# Shaping a nanobody against a YozE SAM-like domain

The target is a YozE SAM-like domain-containing protein from *Aerococcus christensenii*. The site combines one face of a helix with neighbouring loops. Every structure and binding outcome described here comes from computational prediction, and nothing has been measured.

Target sequence: MVLRPFYQYVQKYRNPSAQHPTAVEELAELIYLDGDFPKSSTEFHQLSDYIELNSRYSHFVGTFDDVWKAYLNND

Starting nanobody (VHH): QVQLVESGGGLVQAGGSLRLSCAASGSTSRIAFMGWYRQAPGKQRELVAAIYRSGIINYADSVKGRFTLSRDNAKNTVYLQMNSLKPEDTAVYYCNVLVGGDYWGQGTQVTVSS

The two are predicted to dock like this:
């Protein structure tokens, strides 16, 4: 089974018209707009390091971990 | 398709205050992130303060309690109130806005003399 890139997977959580976005919806939109995001990656340590080292995502580390668990279970 | 106008920089003595403003115009519906970075000579650009669409505000540890970010949604403008300024705050301050793209201002110099 071939895993889709996480960047592709996370797009399903985007909700740009939400008045009160959830943390997952905010994270998905930030990732979508991030031109430097590793868009072909399927590797947790690469993406986790990217998220943790980029201050733009500092409030979303836990949210990323939750979405990663969903990605592994539902992709 | 987004224009950013920054203002409010300058020279100030240590202990003083400045207020930066950044107004976004153009295709500005549903701004995801709006705030300020700074870059001192020979250093990497760092996040200072930003507001997310949810209203969460993120401050660098080095400025907490001294700097206050606020937003006027009607004008798509953020303000950075900078109090108790230190020489270490000397940098070029850049406005950054995520809205359909990643947009940066031209930068405004803040210089804090002792």
């Amino acid at each position: 089974m071939v895993l889709r890139p996480f960047y592709q997977y996370v797009q399903k959580y985007r909700n740009p018209s939400a008045q009160h976005p959830t943390a997952v919806e905010e994270l998905a939109e930030l990732i979508y707009l991030d031109g430097d995001f590793p868009k072909s990656s399927t590797e947790f340590h690469q993406l986790s390091d990217y998220i943790e080292l980029n201050s733009r995502y500092s409030h979303f580390v836990g949210t990323f971990d939750d979405v990663w668990k969903a990605y592994l279970n539902n992709d | 398709q987004v224009q950013l106008v920054e203002s409010g920089g300058g020279l100030v003595q240590a202990g003083g205050s400045l207020r930066l403003s950044c107004a976004a115009s153009g295709s500005t519906s549903r701004i995801a992130f709006m705030g300020w970075y700074r870059q001192a000579p020979g250093k990497q650009r760092e996040l200072v303060a930003a507001i997310y669409r949810s209203g969460i505000i993120n401050y660098a540890d080095s400025v907490k309690g001294r700097f206050t970010l606020s937003r006027d949604n009607a004008k798509n403008t953020v303000y950075l109130q900078m109090n108790s300024l230190k020489p270490e705050d000397t940098a070029v301050y850049y406005c950054n806005v995520l809205v359909g793209g990643d947009y940066w201002g031209q930068g405004t110099q803040v210089t804090v003399s002792s």

Numbering runs sequentially along each chain and follows no antibody scheme. The target's helix presents E26, L30 and L33, flanked by one loop around P16 and another spanning S55 to F60. The nanobody meets them with its three binding loops, CDR1, CDR2 and CDR3, and a little of its framework. Each trial mutates the parent sequence, meaning the best nanobody so far.

## The surface around target R56

What happens when D102A removes an acidic side chain from CDR3?

Result: The mutation is predicted to be damaging and is dropped. The variant cannot be placed reliably on the target. Binder D102 has no stable target contact in the starting design, so direct contacts do not explain the loss.

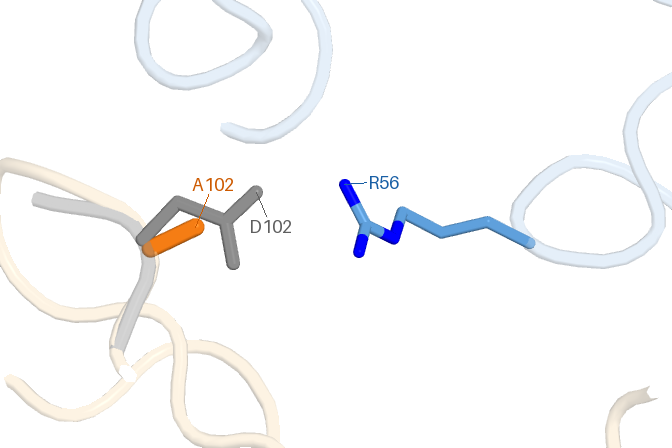
D102A is overlaid on the parent's pose near target R56, with the old side chain gray, the new one orange and the target residue blue. The close-ups each come from a single predicted structure, whose polar contacts are dashed; the discussion ignores those that don't recur across predictions.

Can arginine replace a CDR2 tyrosine, as in Y52R?

Result: This is predicted to be damaging, so tyrosine stays. Binder Y52 rests against target L30 and F60 and hydrogen-bonds to the backbone of target R56, while the variant finds no dependable pose. A flexible, charged side chain probably suits that hydrophobic patch less well than a ring.

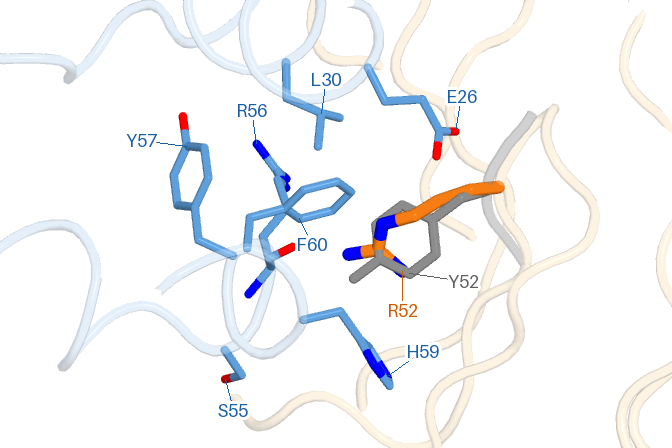
Y52R is overlaid on the parent's pose among target E26, L30, R56 and F60.

## CDR2 and the flanking target loops

How does the nanobody fare with N58T?

Result: Threonine is predicted to be tolerated, with no real change, and the parent sequence stands. Binder N58 hydrogen-bonds to target S58 and the backbone of target S55, and lies against target H59. Threonine keeps only the H59 contact, suggesting that those hydrogen bonds add little net benefit.

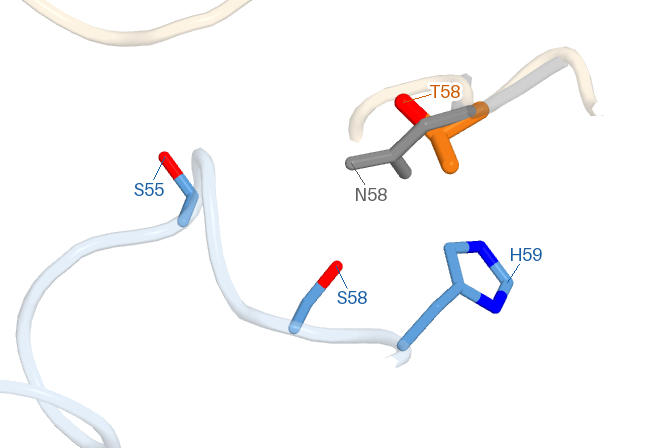
N58T is shown beside target S55, S58 and H59.

What about R53K, which trades one positive side chain for another?

Result: The swap is predicted to be advantageous and joins the parent sequence. Arginine hydrogen-bonds to the target backbone at N15 and P16, whereas lysine does so at P16 and A18. Packing against target P16 goes, but the contact with target P21 and a backbone hydrogen bond to target E26 remain. Lysine's compact amino group may fit this loop's carbonyls better.

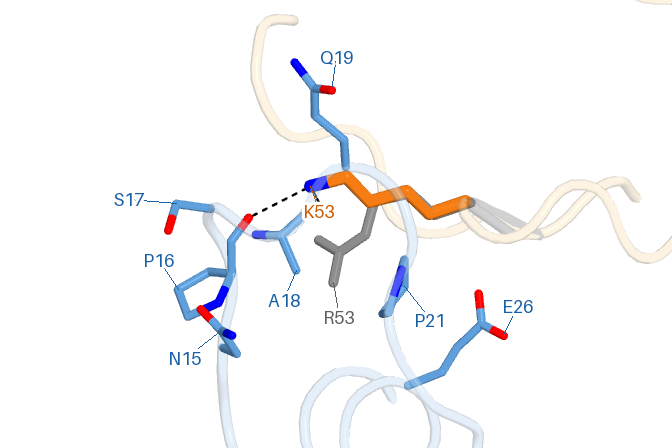
R53K is shown with target N15, P16, A18, P21 and E26.

Next door, what does S54D do?

Result: It is predicted to be severely damaging and is discarded. Binder S54 hydrogen-bonds to target E26 through both backbone and side chain, and with aspartate no reliable complex emerges. The likely cause is that a hydrogen-bond donor becomes a negative charge facing another negative charge.

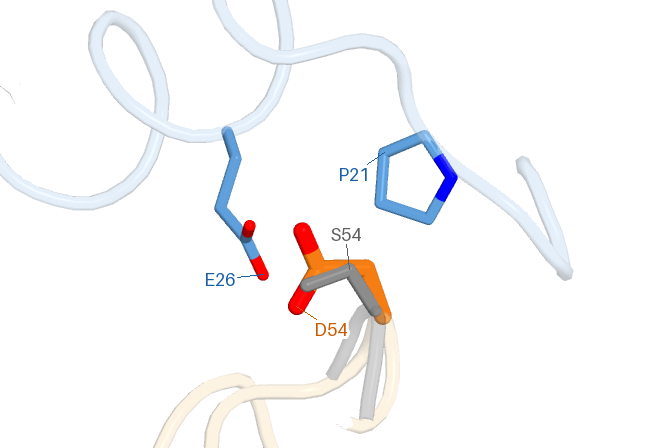
S54D is overlaid on the parent's pose beside target P21 and E26.

## CDR1 beside target P16

Does it matter if R30N shortens a CDR1 side chain and removes its charge?

Result: The mutation is predicted to be strongly advantageous and is carried forward. Both arginine and asparagine lie against target P16, so the contacts leave this large gain unexplained.

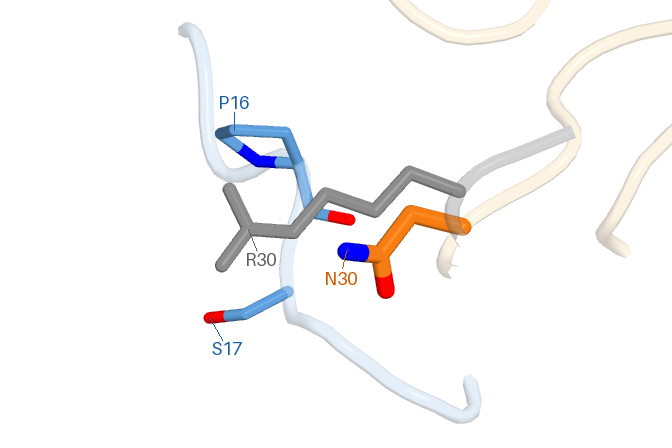
R30N is shown next to target P16 and S17.

## The end of CDR2 near target H59

What if N58I puts a hydrophobic side chain here?

Result: Isoleucine is predicted to be advantageous and enters the parent sequence. It gives up asparagine's hydrogen bonds and only grazes target S55, S58 and H59. Elsewhere, binder Y52 gains contact with target H59, and binder D102 forms a salt bridge with target R56. The benefit may be indirect, arising from how the nanobody settles onto the site.

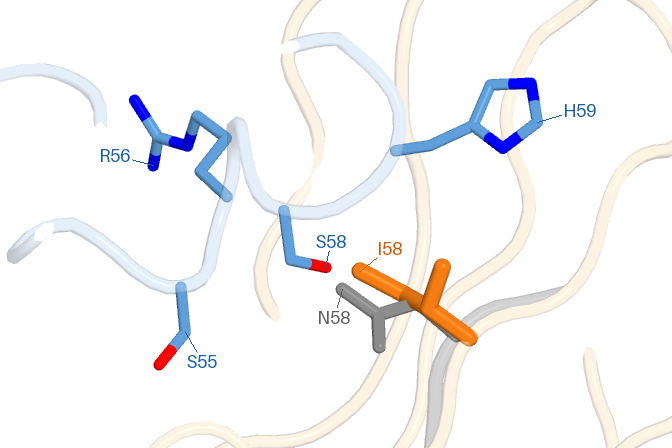
N58I is shown with target S55, R56, S58 and H59.

Is its isomer interchangeable with it, as in I58L?

Result: Leucine is predicted to be highly damaging, and isoleucine remains. The new side chain still brushes target S55 and S58 but loses touch with H59, and the salt bridge from binder D102 to target R56 disappears. Since the isomers are equal in size, the position of the branch probably matters.

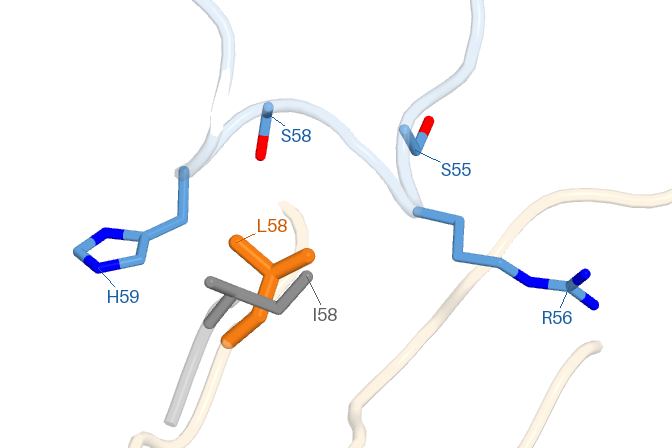
I58L is shown beside target S55, R56, S58 and H59.

## CDR3 near target L33

What comes of adding an aromatic ring with V99F?

Result: The larger residue is predicted to be damaging and is not kept. Valine and phenylalanine both make only glancing contact with target L33. The ring adds no packing, though the contacts do not reveal why it does harm.

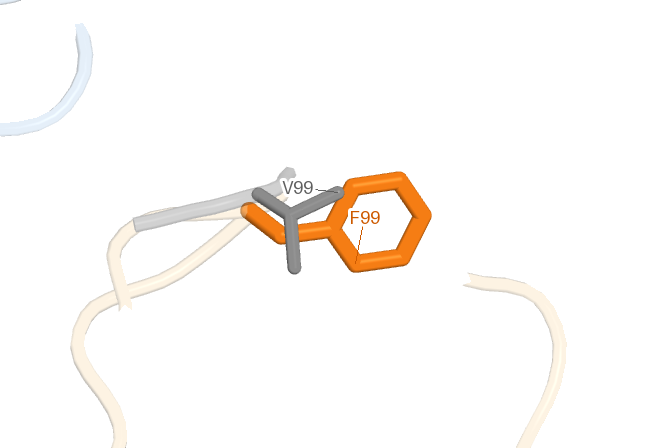
V99F is shown alone, with no target residue close enough to draw.

## Across the CDR2 face

How does Y52S, which keeps a hydroxyl but removes the ring, compare?

Result: It is predicted to be severely damaging and is rejected. Serine hydrogen-bonds to target E26 but loses tyrosine's packing against target L30, H59 and F60, along with the bond to the R56 backbone. Binder Y37, S54 and I56 gain contacts with target R56, P21 and F60, respectively, yet these apparently cannot replace a ring covering the hydrophobic patch.

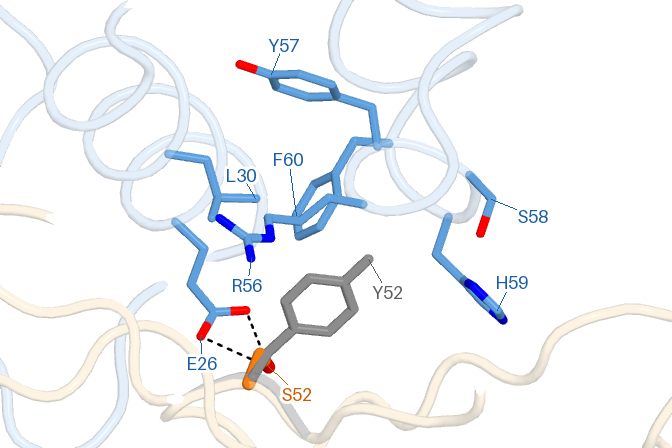
Y52S is shown among target E26, L30, R56, H59 and F60.

Can a hydrocarbon side chain stand in for lysine in K53L?

Result: This mutation is predicted to be strongly damaging, so lysine stays. Leucine retains the contact with target P21, but this position's hydrogen bonds to target P16, A18 and E26 vanish. Binder N30 picks up a bond to the target's P16 backbone, yet the loop seems to need a donor at binder position 53.

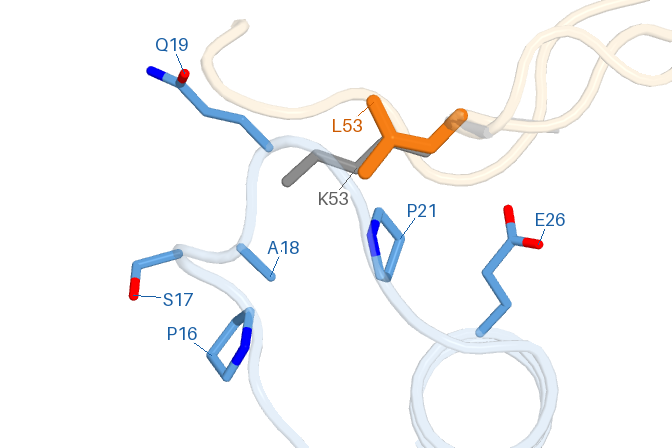
K53L is shown with target P16, A18, P21 and E26.

What happens when I58A trims the side chain to a methyl group?

Result: Alanine is predicted to be very damaging and is set aside. Of isoleucine's light contacts, only target H59 remains. Binder Y37 gains a hydrogen bond to target R56, but binder Y52 leaves target H59 and binder D102 loses its salt bridge. Those are the contacts that arrived with isoleucine, which supports an indirect positioning role.

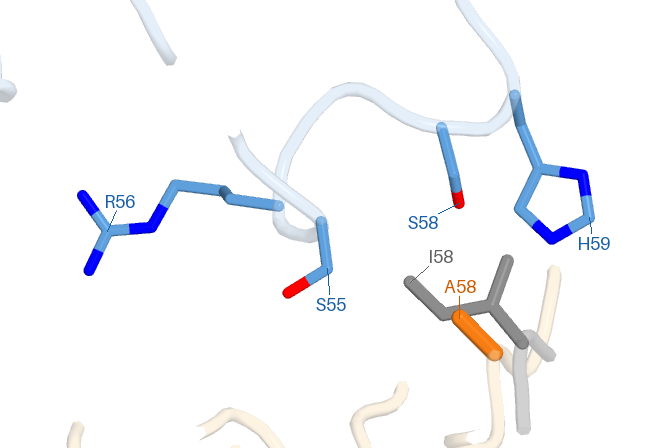
I58A is shown near target S55, R56, S58 and H59.

And I58V, which keeps the branch point but drops a carbon?

Result: Valine is predicted to be damaging, though less so than leucine or alanine, and the parent sequence is unchanged. It skims target H59 but no longer reaches target S55 or S58, while contacts elsewhere hold. Branching near the backbone seems useful, but valine and the earlier threonine suggest that isoleucine's extra length matters too.

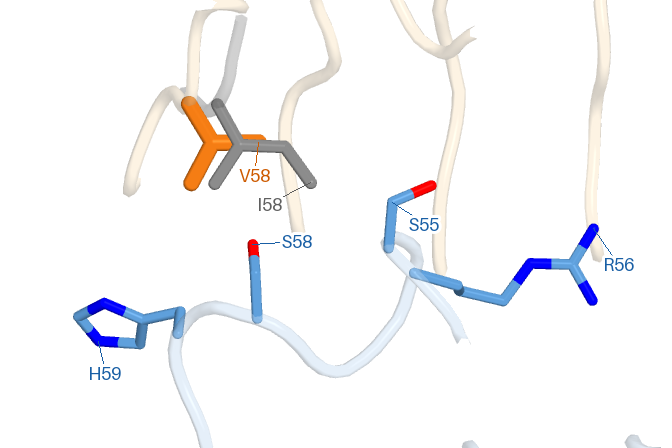
I58V is shown alongside target S55, R56, S58 and H59.

## The binding loops around target L33, R56 and H59

What does D102G do to the current parent sequence?

Result: Glycine is predicted to be damaging and is not adopted. Aspartate now forms a salt bridge with target R56, whereas glycine makes no lasting target contact. Losing a polar side chain, loosening CDR3, or both could be responsible.

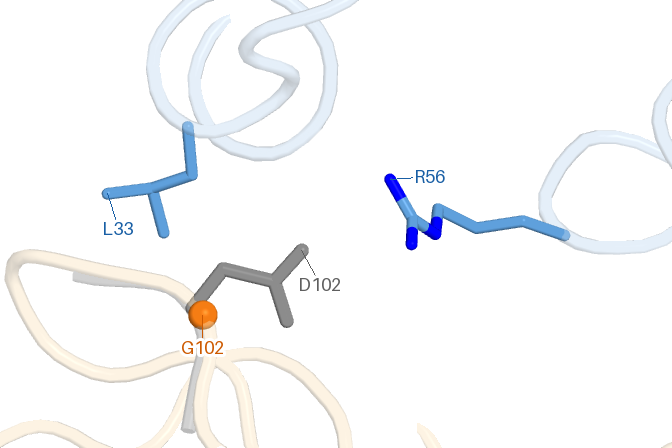
D102G is shown with target L33 and R56.

How do A32Y, F33L and G100V fare together?

Result: The combination is predicted to be severely damaging, and none of it is kept. In the parent, binder F33 sits against target L30 and R56, binder A32 grazes target E29, L30 and L33, and binder G100 brushes target L33. The variant has no trustworthy placement. Crowding at the small residues or loss of the F33 ring is plausible, but no single mutation can be blamed.

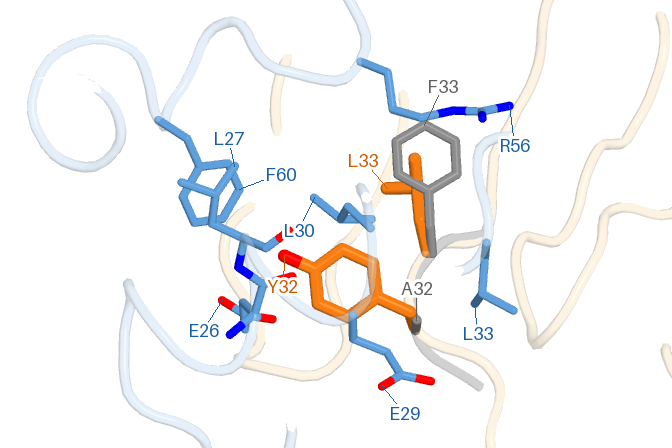
A32Y and F33L are overlaid on the parent's pose near target E29, L30, L33 and R56.

What if D102N keeps aspartate's shape without its charge?

Result: Asparagine is predicted to be tolerated, making little difference, so the parent sequence retains aspartate. The salt bridge gives way to light contact with target L33 and R56, while binder Y37 gains a hydrogen bond to target R56. Taken with alanine and glycine, this suggests that a polar side chain of this size matters more than its charge.

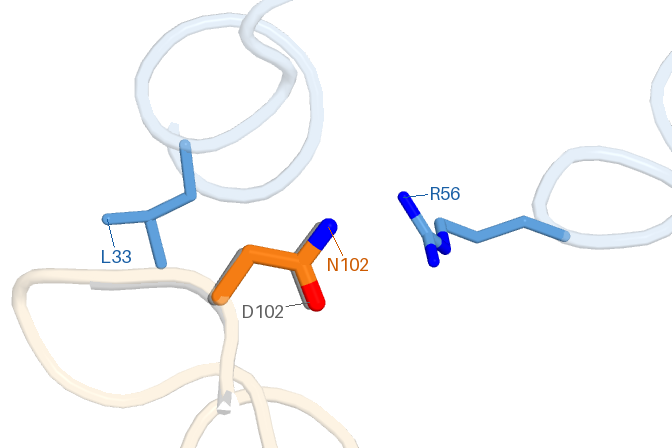
D102N is shown beside target L33 and R56.

What is the joint effect of T28V, I56V and G100R?

Result: Together they are predicted to be advantageous, and all are carried forward. Before and after, binder position 28 has no stable target contact, position 56 rests on target H59, and position 100 just reaches target L33. Binder N30 gains a hydrogen bond to the target's P16 backbone, while binder F33 loses contact with target L30. These shifts do not clearly explain the gain, and no mutation can be credited alone.

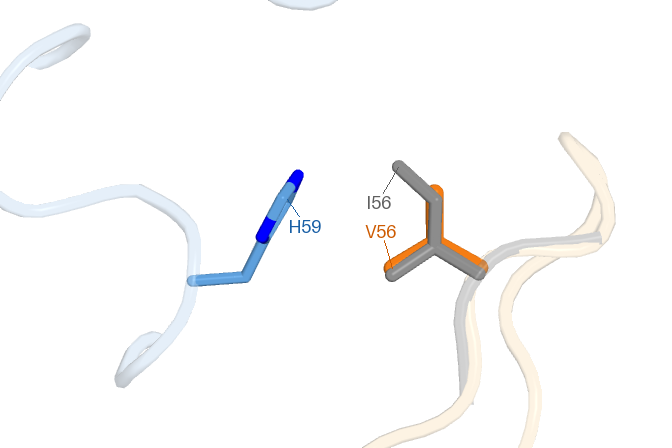
I56V is shown next to target H59.

## The whole interface

The best design overall carries T28V, R30N, R53K, I56V, N58I and G100R, a set predicted to be strongly advantageous over the start, with a confidently modelled interface.

Final nanobody: QVQLVESGGGLVQAGGSLRLSCAASGSVSNIAFMGWYRQAPGKQRELVAAIYKSGVIIYADSVKGRFTLSRDNAKNTVYLQMNSLKPEDTAVYYCNVLVRGDYWGQGTQVTVSS

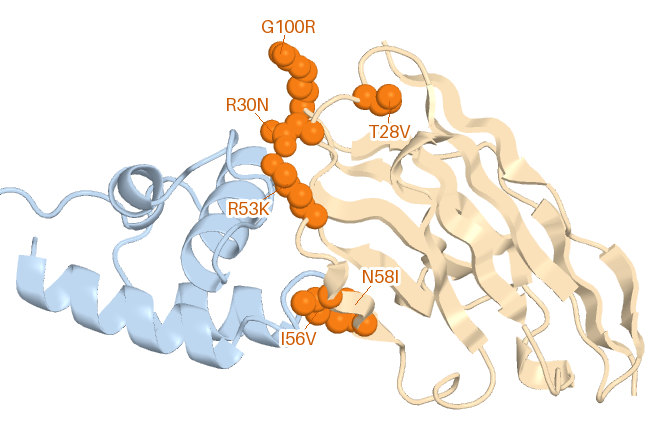
The final complex is shown with the target pale blue, the binder pale orange and side chains that differ from the start as orange spheres.

The predictions favor an interface built around CDR2. Binder position 52 wants tyrosine, with its ring against target L30, H59 and F60. Position 53 does best with lysine donating hydrogen bonds to the target backbone at P16 and A18, and position 54 with serine facing target E26. Isoleucine is preferred at binder position 58 despite its light contacts, as is asparagine over arginine at position 30.

Target R56 is the other focus, surrounded by binder F33, N96, L98 and D102, with either aspartate or asparagine acceptable at 102.

The predictions argue against removing the binder's ring at 52, placing leucine at 53, or pointing an acid at target E26. They also disfavor leucine, alanine or valine at binder position 58, phenylalanine at 99, alanine or glycine at 102, and the combination of A32Y, F33L and G100V.